# Minibinder variants against an HTH asnC-type domain-containing protein

Target, an HTH asnC-type domain-containing protein: MGTDKLDKTDLQLLRVLQQNARMTTKELAQEVNLSTTPVFERLKRLERDGIIKKYIAILDAEKLNQGFTVFCQVKLKQMNRDIARNFVDVIKGVPEVSECYNISGNYDYLLKVHATDLRAYQSFVINTLGGIESLGSIESTFVMEEIKQSYGLYF

Starting binder: MSKRGRRERRSRKTRRWMDKNMGPMYDERQAAYEKIKAKGYSNLSEKEQKKYKRIMNQEFVLDFEEIEKLN

Structure prediction before any mutation:
């Protein structure tokens, strides 16, 4: 189900770009049966309007020796605006953490953490998380195997 | 004191306690992780899958407040 402000060609360009963002404007034009000028104008609009947020390379964490993934649930000692803001500001600067979400349930935040192995994760918990005094408790859930990871949206 | 960028520090004593007392549990999990990584979890026998899942399922809940009270 598409949106009313995106037409069929916009959606097809987005689908193709999700598979290969290195396609040239000429290649994209061939995919949607248009000349290059209208495709370029559509891409510029999709970027300007924030439909395309940014372009990044997806990297193989295993080949970079960072294939150990942990989902870490965090409970703060006390929840108030100043404590939460400080925790969020600290986490934004922690390179091992690729994702952080404020979540419902018994924990306050969910982190996605990347490390070389379990020993490196232990060091991260002790030295990085352990340096955050507002942290009350954590629960670590280790990824044993990645079955599916899709970066694209279905539409 | 700036709110932005200031990290709260946990005591050195608490962090040393965690390092000393959590090490053996991490060593067992590390060994299991290495075997899973070498073969791939889905390529392990059922017996191995059950064994290593049990080892990795040992709950890793750290309660920093309780650890601080012990120190």
């Amino acid at each position: 189900m598409g949106t009313d402000k995106l037409d069929k060609t916009d959606l097809q360009l987005l689908r193709v770009l999700q598979q290969n963002a290195r396609m040239t404007t000429k290649e994209l034009a061939q995919e949607v049966n248009l000349s290059t000028t209208p495709v370029f104008e559509r891409l510029k609009r999709l970027e300007r309007d924030g439909i395309i947020k940014k372009y990044i390379a997806i990297l193989d964490a295993e080949k970079l020796n960072q294939g150990f993934t942990v989902f870490c649930q965090v409970k703060l000692k006390q929840m108030n605006r100043d404590i939460a803001r400080n925790f969020v500001d600290v986490i934004k600067g922690v390179p091992e953490v690729s994702e952080c979400y404020n979540i419902s349930g018994n924990y306050d935040y969910l982190l996605k953490v990347h490390a070389t192995d379990l020993r490196a994760y232990q060091s991260f918990v002790i030295n990085t998380l352990g340096g955050i005094e507002s942290l009350g408790s954590i629960e670590s859930t280790f990824v044993m195997e990645e079955i599916k990871q899709s970066y694209g949206l279905y539409f | 004191m700036s709110k932005r960028g200031r990290r709260e520090r946990r005591s050195r004593k608490t962090r040393r306690w965690m390092d000393k007392n959590m090490g053996p549990m991490y060593d067992e999990r590390q060994a299991a992780y290495e075997k899973i990584k070498a073969k791939g979890y889905s390529n392990l026998s059922e017996k191995e899958q059950k064994k290593y899942k049990r080892i990795m399922n040992q709950e890793f809940v750290l309660d920093f407040e309780e650890i601080e009270k012990l120190n």

All structures and outcomes here are computed predictions, not assay measurements.

## Binder helices 1 and 2 and the connecting loop

The first variant combines R10L and Y41W. In the starting binder, R10 on helix 1 lies near the like-charged target K77, and loop residue Y41 rests against target M144 and E145. For binding to the target, the pair is predicted to be neutral, so the starting binder remains the incumbent. L10 touches target G130 and shares a backbone hydrogen bond with it, while W41 keeps the tyrosine's partners. Any gain may be offset by losses elsewhere, including the salt bridge from binder E68 to target K77.

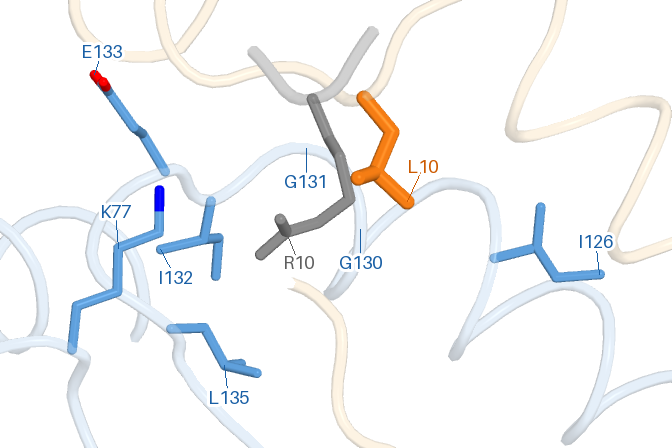
R10L near target K77, G130 and G131, with the old side chain gray, the new one orange and target residues blue. Here and below, any dashes link polar atoms that lie close in one sampled model; only those that persist from model to model count as bonds in the text.

M56I alters a helix 2 methionine that contacts target F142 and M144. The predicted outcome is no appreciable change in affinity, and M56 stays. Isoleucine reaches the same residues, suggesting that this nonpolar patch accepts either a flexible or a branched hydrophobic side chain.

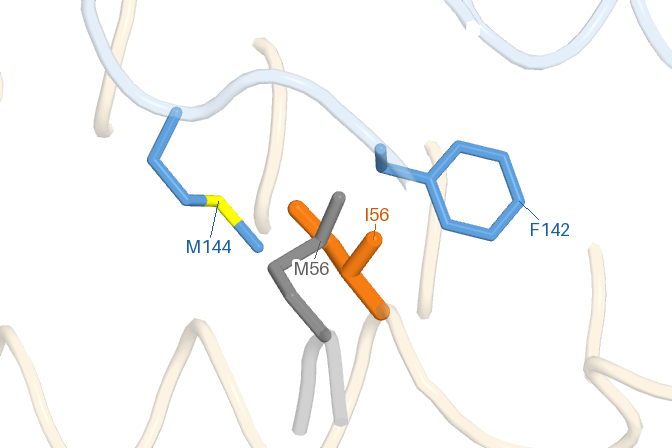
M56I beside target F142 and M144.

S11I replaces a helix 1 serine that has no consistent contact with the target. The model estimates that it greatly boosts binding, and the variant becomes the incumbent. I11 sits against target I126, N127 and G131. Its binder neighbours also engage: R7 meets target G131, T14 meets target I126, and R15 hydrogen-bonds to target N127. The larger, nonpolar side chain probably covers surface that serine leaves open and settles the two helices together.

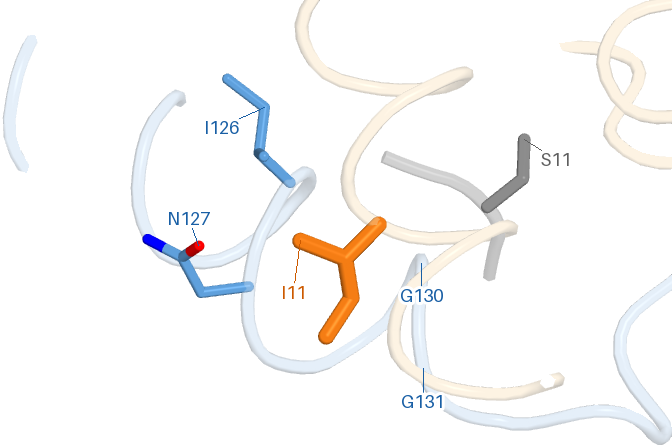
S11I with target I126, N127 and G131, the old binder superimposed on the new pose.

## The binder strand and the length of helix 1

V61Y changes a valine on the binder strand that lies against target E139. Predicted binding is on par with that of the incumbent, which keeps V61. The tyrosine contacts target S137 instead, apparently trading one contact for another of similar value.

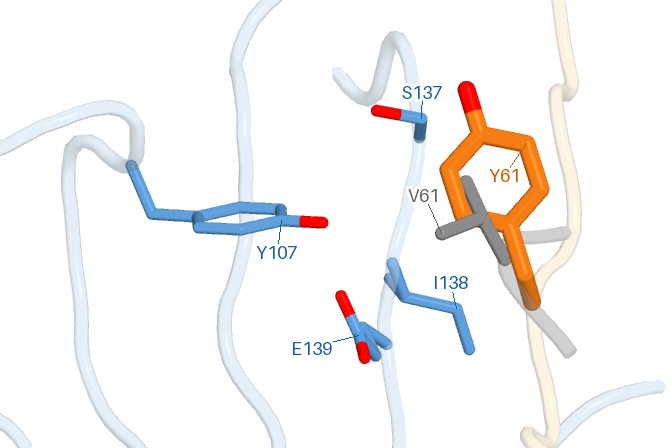
V61Y near target S137, I138 and E139.

Y33F removes the hydroxyl from a helix 1 tyrosine that touches target F68 and D117. The mutation is expected to leave binding essentially unchanged and is not retained. Phenylalanine keeps both contacts, so the hydroxyl seems to contribute little.

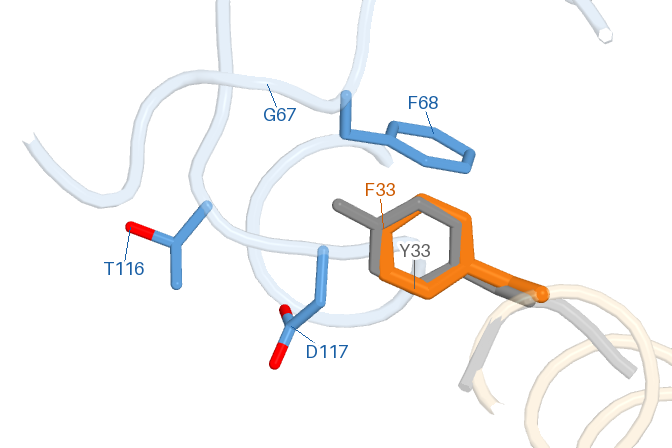
Y33F beside target F68 and D117.

The next variant pairs R10Y with Q30H. In the incumbent, R10 hydrogen-bonds to the backbone of target G131 and touches target E133, while Q30 contacts target D117 and hydrogen-bonds to the backbone of target L118. For binding, the pair is predicted to be strongly detrimental, and it is discarded. Y10 keeps only the E133 contact, and H30 lies against target L118 and R119 with a hydrogen bond to target Q122. Losing both bonds to the target backbone may explain the drop, but the effects of the two mutations cannot be separated.

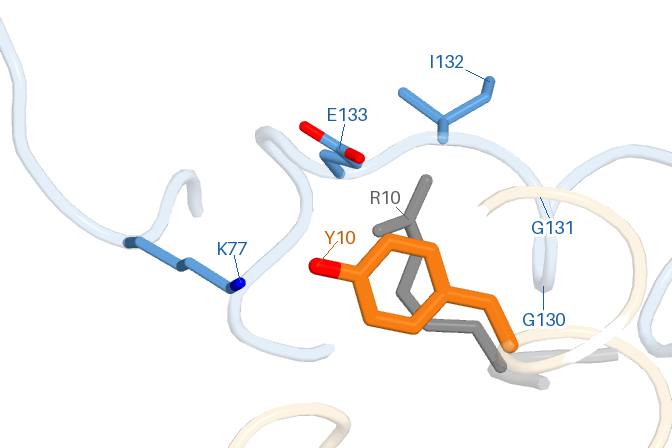
R10Y near target G131 and E133.

Y33I puts a branched aliphatic side chain in place of the ring that meets target F68 and D117. No real change in affinity is predicted, and the incumbent stands. I33 contacts target F68 and L118, while binder Q30 loses its contact with target D117. A nonpolar contact with F68 appears sufficient to match tyrosine, even without a ring.

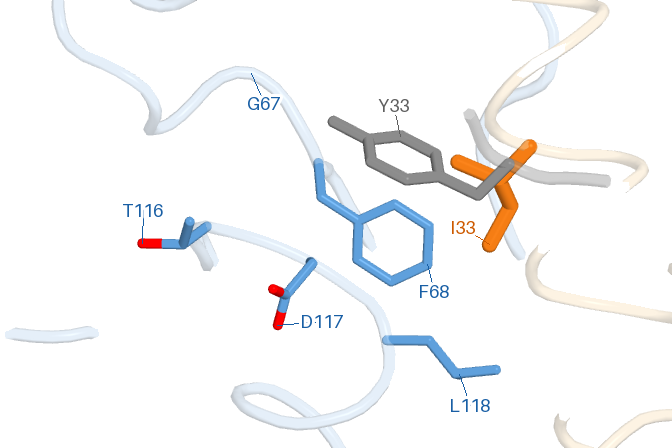
Y33I with target F68, D117 and L118.

R29K and Y33W are introduced together on helix 1, where R29 touches target L118 and Y33 touches target F68 and D117. The model estimates that the pair improves binding, and both mutations join S11I in the incumbent. K29 keeps the L118 contact, while W33 spans target F68, D117 and L118. The broad indole thus reaches the partners of both tyrosine and isoleucine. That is a plausible source of the gain, although neither mutation is tested alone.

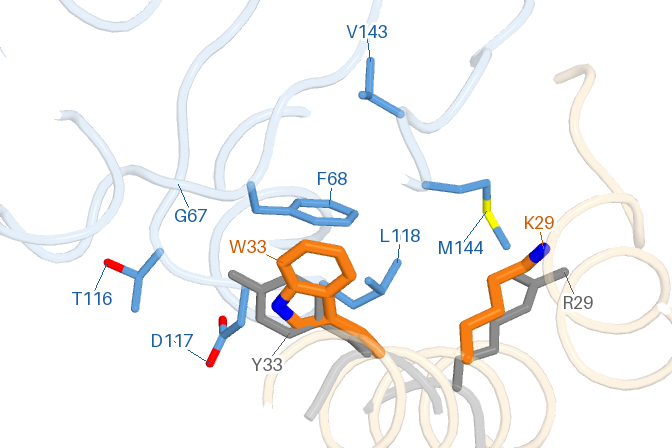
Y33W and R29K near target F68, D117 and L118.

## The binder loop, strand and flanking helices

S42D replaces a loop serine that hydrogen-bonds to target E145. Computed binding is comparable to that of the incumbent, so S42 stays. The aspartate gives up the hydrogen bond and places a negative charge near E145. This unfavorable pairing may be screened by solvent, or balanced by new contacts such as binder K53 with target M144.

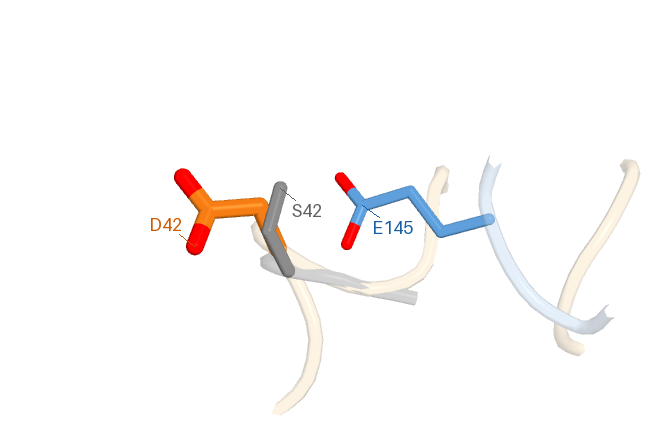
S42D beside target E145.

V61A shortens the strand residue that rests on target E139. It is expected to leave binding about the same and is not carried forward. Alanine still touches E139. Together with V61Y, this suggests that size matters little here, perhaps because backbone hydrogen bonds from binder F60 and L62 hold the strand to target S140 and I138.

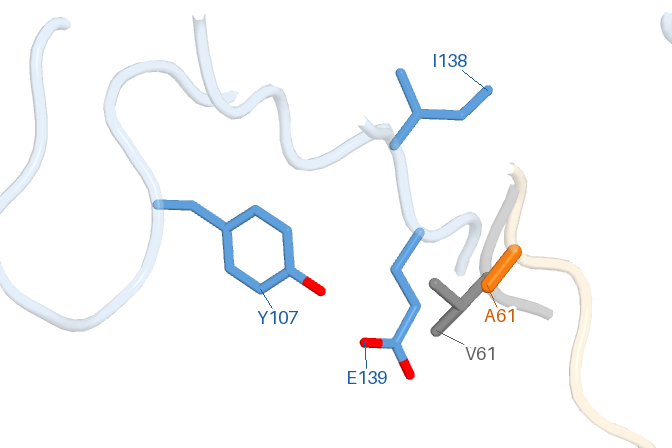
V61A near target I138 and E139.

F60Y adds a hydroxyl to a strand residue that contacts target E139 and pairs with the backbone of target S140. For binding, the mutation is predicted to be neutral, and F60 remains. Tyrosine preserves both interactions, consistent with a hydrogen bond that does not involve the side chain.

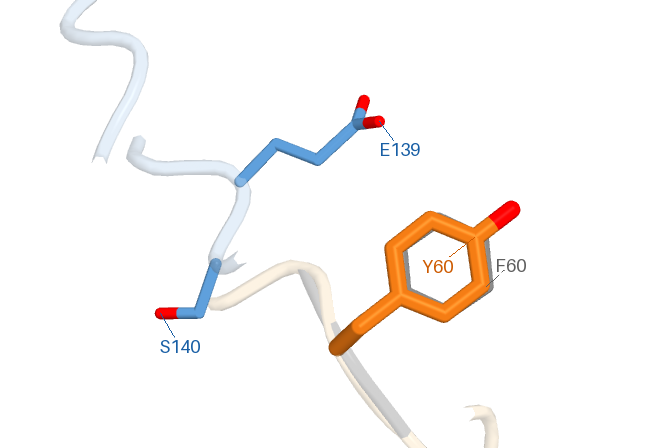
F60Y with target E139 and S140.

R10Y is next combined with E65D. Binder R10 touches target E133, while E65 on helix 3 contacts target K77 and G136 and shares a backbone hydrogen bond with the latter. The predicted outcome is a large loss of affinity, and the incumbent is kept. Y10 only grazes target G130 and L135, and D65 forms a salt bridge with K77 but lets go of G136. Binder I11 and T14 also lose their contacts with target I126, and I11 with target N127, suggesting that helix 1 is displaced. Both variants containing Y10 fare poorly, which casts suspicion on the tyrosine without isolating it.

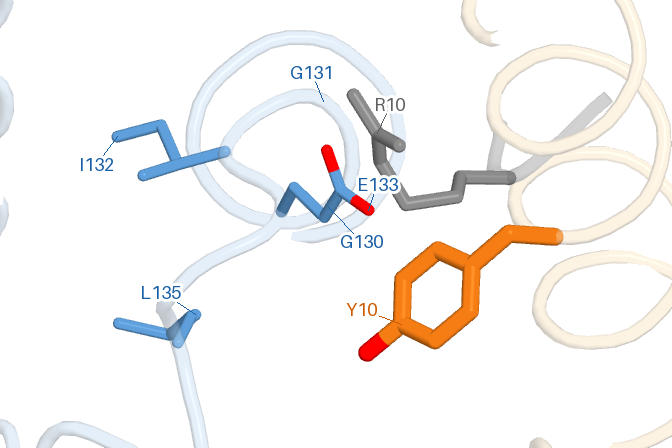
R10Y near target G130, E133 and L135.

## Binder helix 1 and the loops

Y26I changes a helix 1 tyrosine that lies against target L118 and Q122. Predicted binding is better than that of the incumbent, and the mutation is carried forward. I26 touches only Q122, and binder W33 also loses its L118 contact, but binder K29 gains target F142 and binder K53 gains target M144. The smaller side chain may let the surrounding surfaces fit more closely. However, the same gains appear with S42D and V61A, so the contacts do not fully explain the improvement.

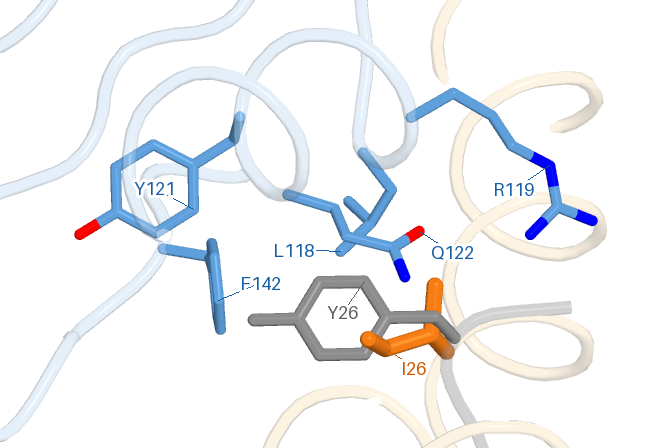
Y26I with target L118, Q122 and F142.

Y41A removes the loop ring that contacts target M144 and E145. Binding is expected to stay much the same, and Y41 is retained. A41 still touches E145, but neither it nor binder I36 reaches M144. These contacts seem dispensable, possibly because binder K53 and M56 also cover that methionine.

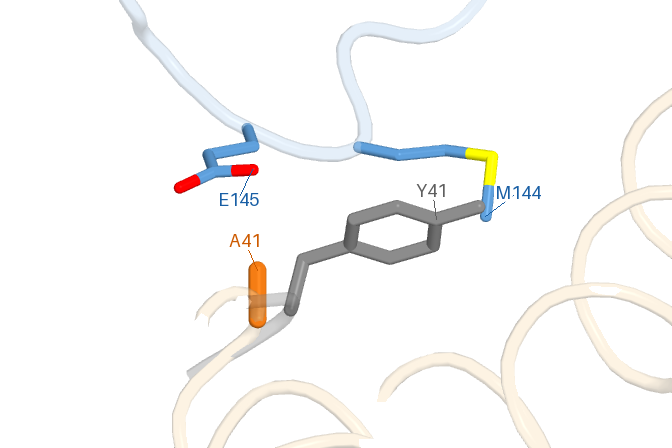
Y41A beside target M144 and E145.

R10H replaces the arginine that hydrogen-bonds to the backbone of target G131 and rests on target E133. Its predicted effect on binding is neutral, and R10 stays. Histidine keeps the E133 contact without the hydrogen bond. Loss of that bond alone is therefore unlikely to account for the outcome of R10Y with Q30H.

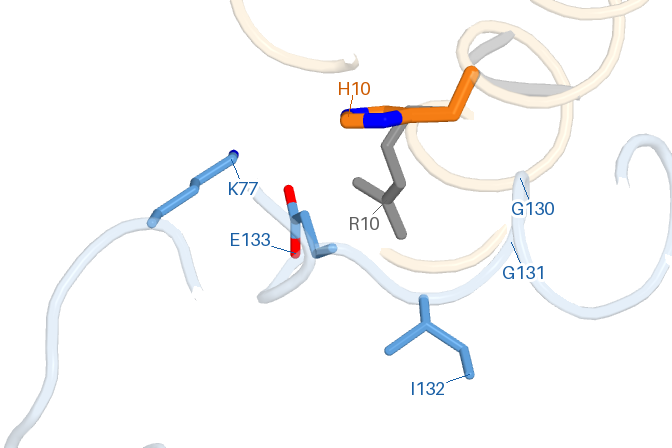
R10H near target G131 and E133.

R7M alters a helix 1 arginine that hydrogen-bonds to the backbone of target N127 and touches target G131. The prediction is no notable change in affinity, leaving the incumbent as it is. Methionine retains only the G131 contact, so this hydrogen bond also appears to add little.

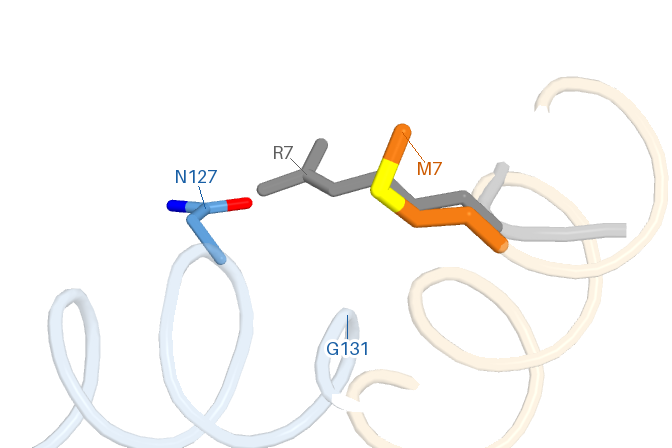
R7M with target N127 and G131.

E59K reverses the charge of a binder loop glutamate that sits near target E139. The model estimates that binding hardly changes, and the mutation is not adopted. The like-charge pairing disappears, but K59 makes only marginal contact with E139. The original repulsion is probably weak, and no salt bridge replaces it.

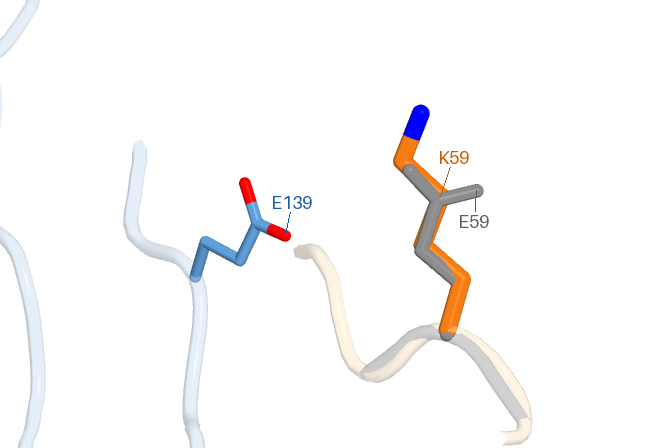
E59K beside target E139.

K29M removes the charge from a helix 1 residue lying against target L118 and F142. Modelled binding is level with that of the incumbent, which keeps K29. Methionine contacts the same pair, suggesting that the position works through the nonpolar length of its side chain more than through charge.

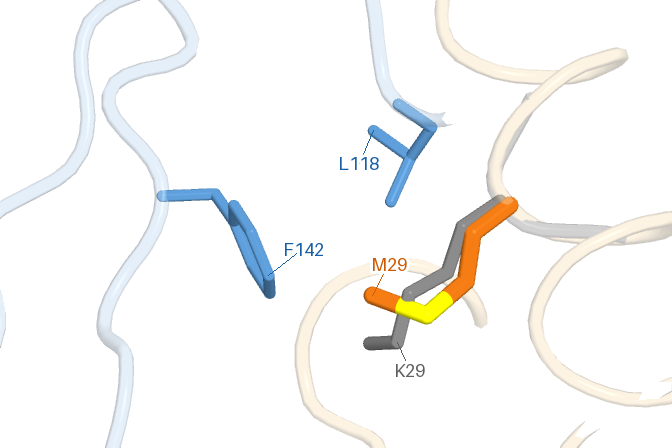
K29M with target L118 and F142.

## The whole interface

The best design carries S11I, Y26I, R29K and Y33W. It is predicted to bind far better than the starting binder, and its interface is modelled with confidence.

Final sequence: MSKRGRRERRIRKTRRWMDKNMGPMIDEKQAAWEKIKAKGYSNLSEKEQKKYKRIMNQEFVLDFEEIEKLN

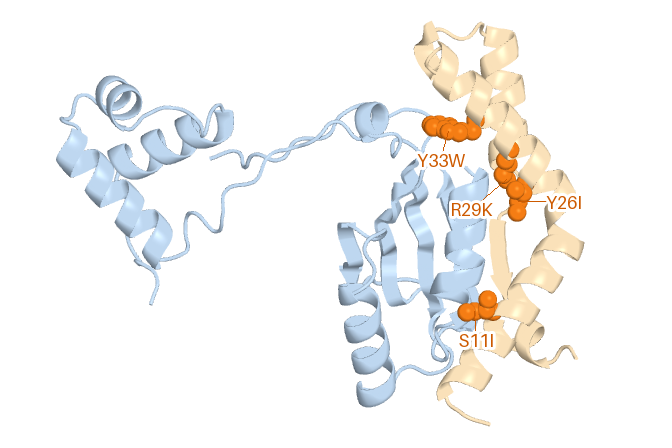
The final complex, with the target pale blue, the binder pale orange and the side chains that differ from the start as orange spheres.

The predictions favor a binder that lays a helix along target L118 to G131 and pairs a short strand with target I138 to S140. The clearest preference is for a hydrophobic side chain, here isoleucine, at binder position 11, facing target I126, N127 and G131. Further along the binder helix, they favor isoleucine over tyrosine at 26, and tryptophan at 33 together with lysine at 29, where methionine serves about as well.

In the best design, binder Q30 hydrogen-bonds to the backbone of target L118 and R119, and binder D27 forms a salt bridge with target R119. Binder F60, L62 and F64 supply nonpolar contacts and backbone pairing, although positions 27, 62 and 64 are not varied. Binder positions 7, 41, 42, 56, 59, 60 and 61 tolerate the substitutions tried without predicted benefit, and relieving a like-charge pairing is not enough in itself. The predictions argue against serine at binder position 11, and against tyrosine at 10 combined with either Q30H or E65D, both of which give up a hydrogen bond to the target backbone.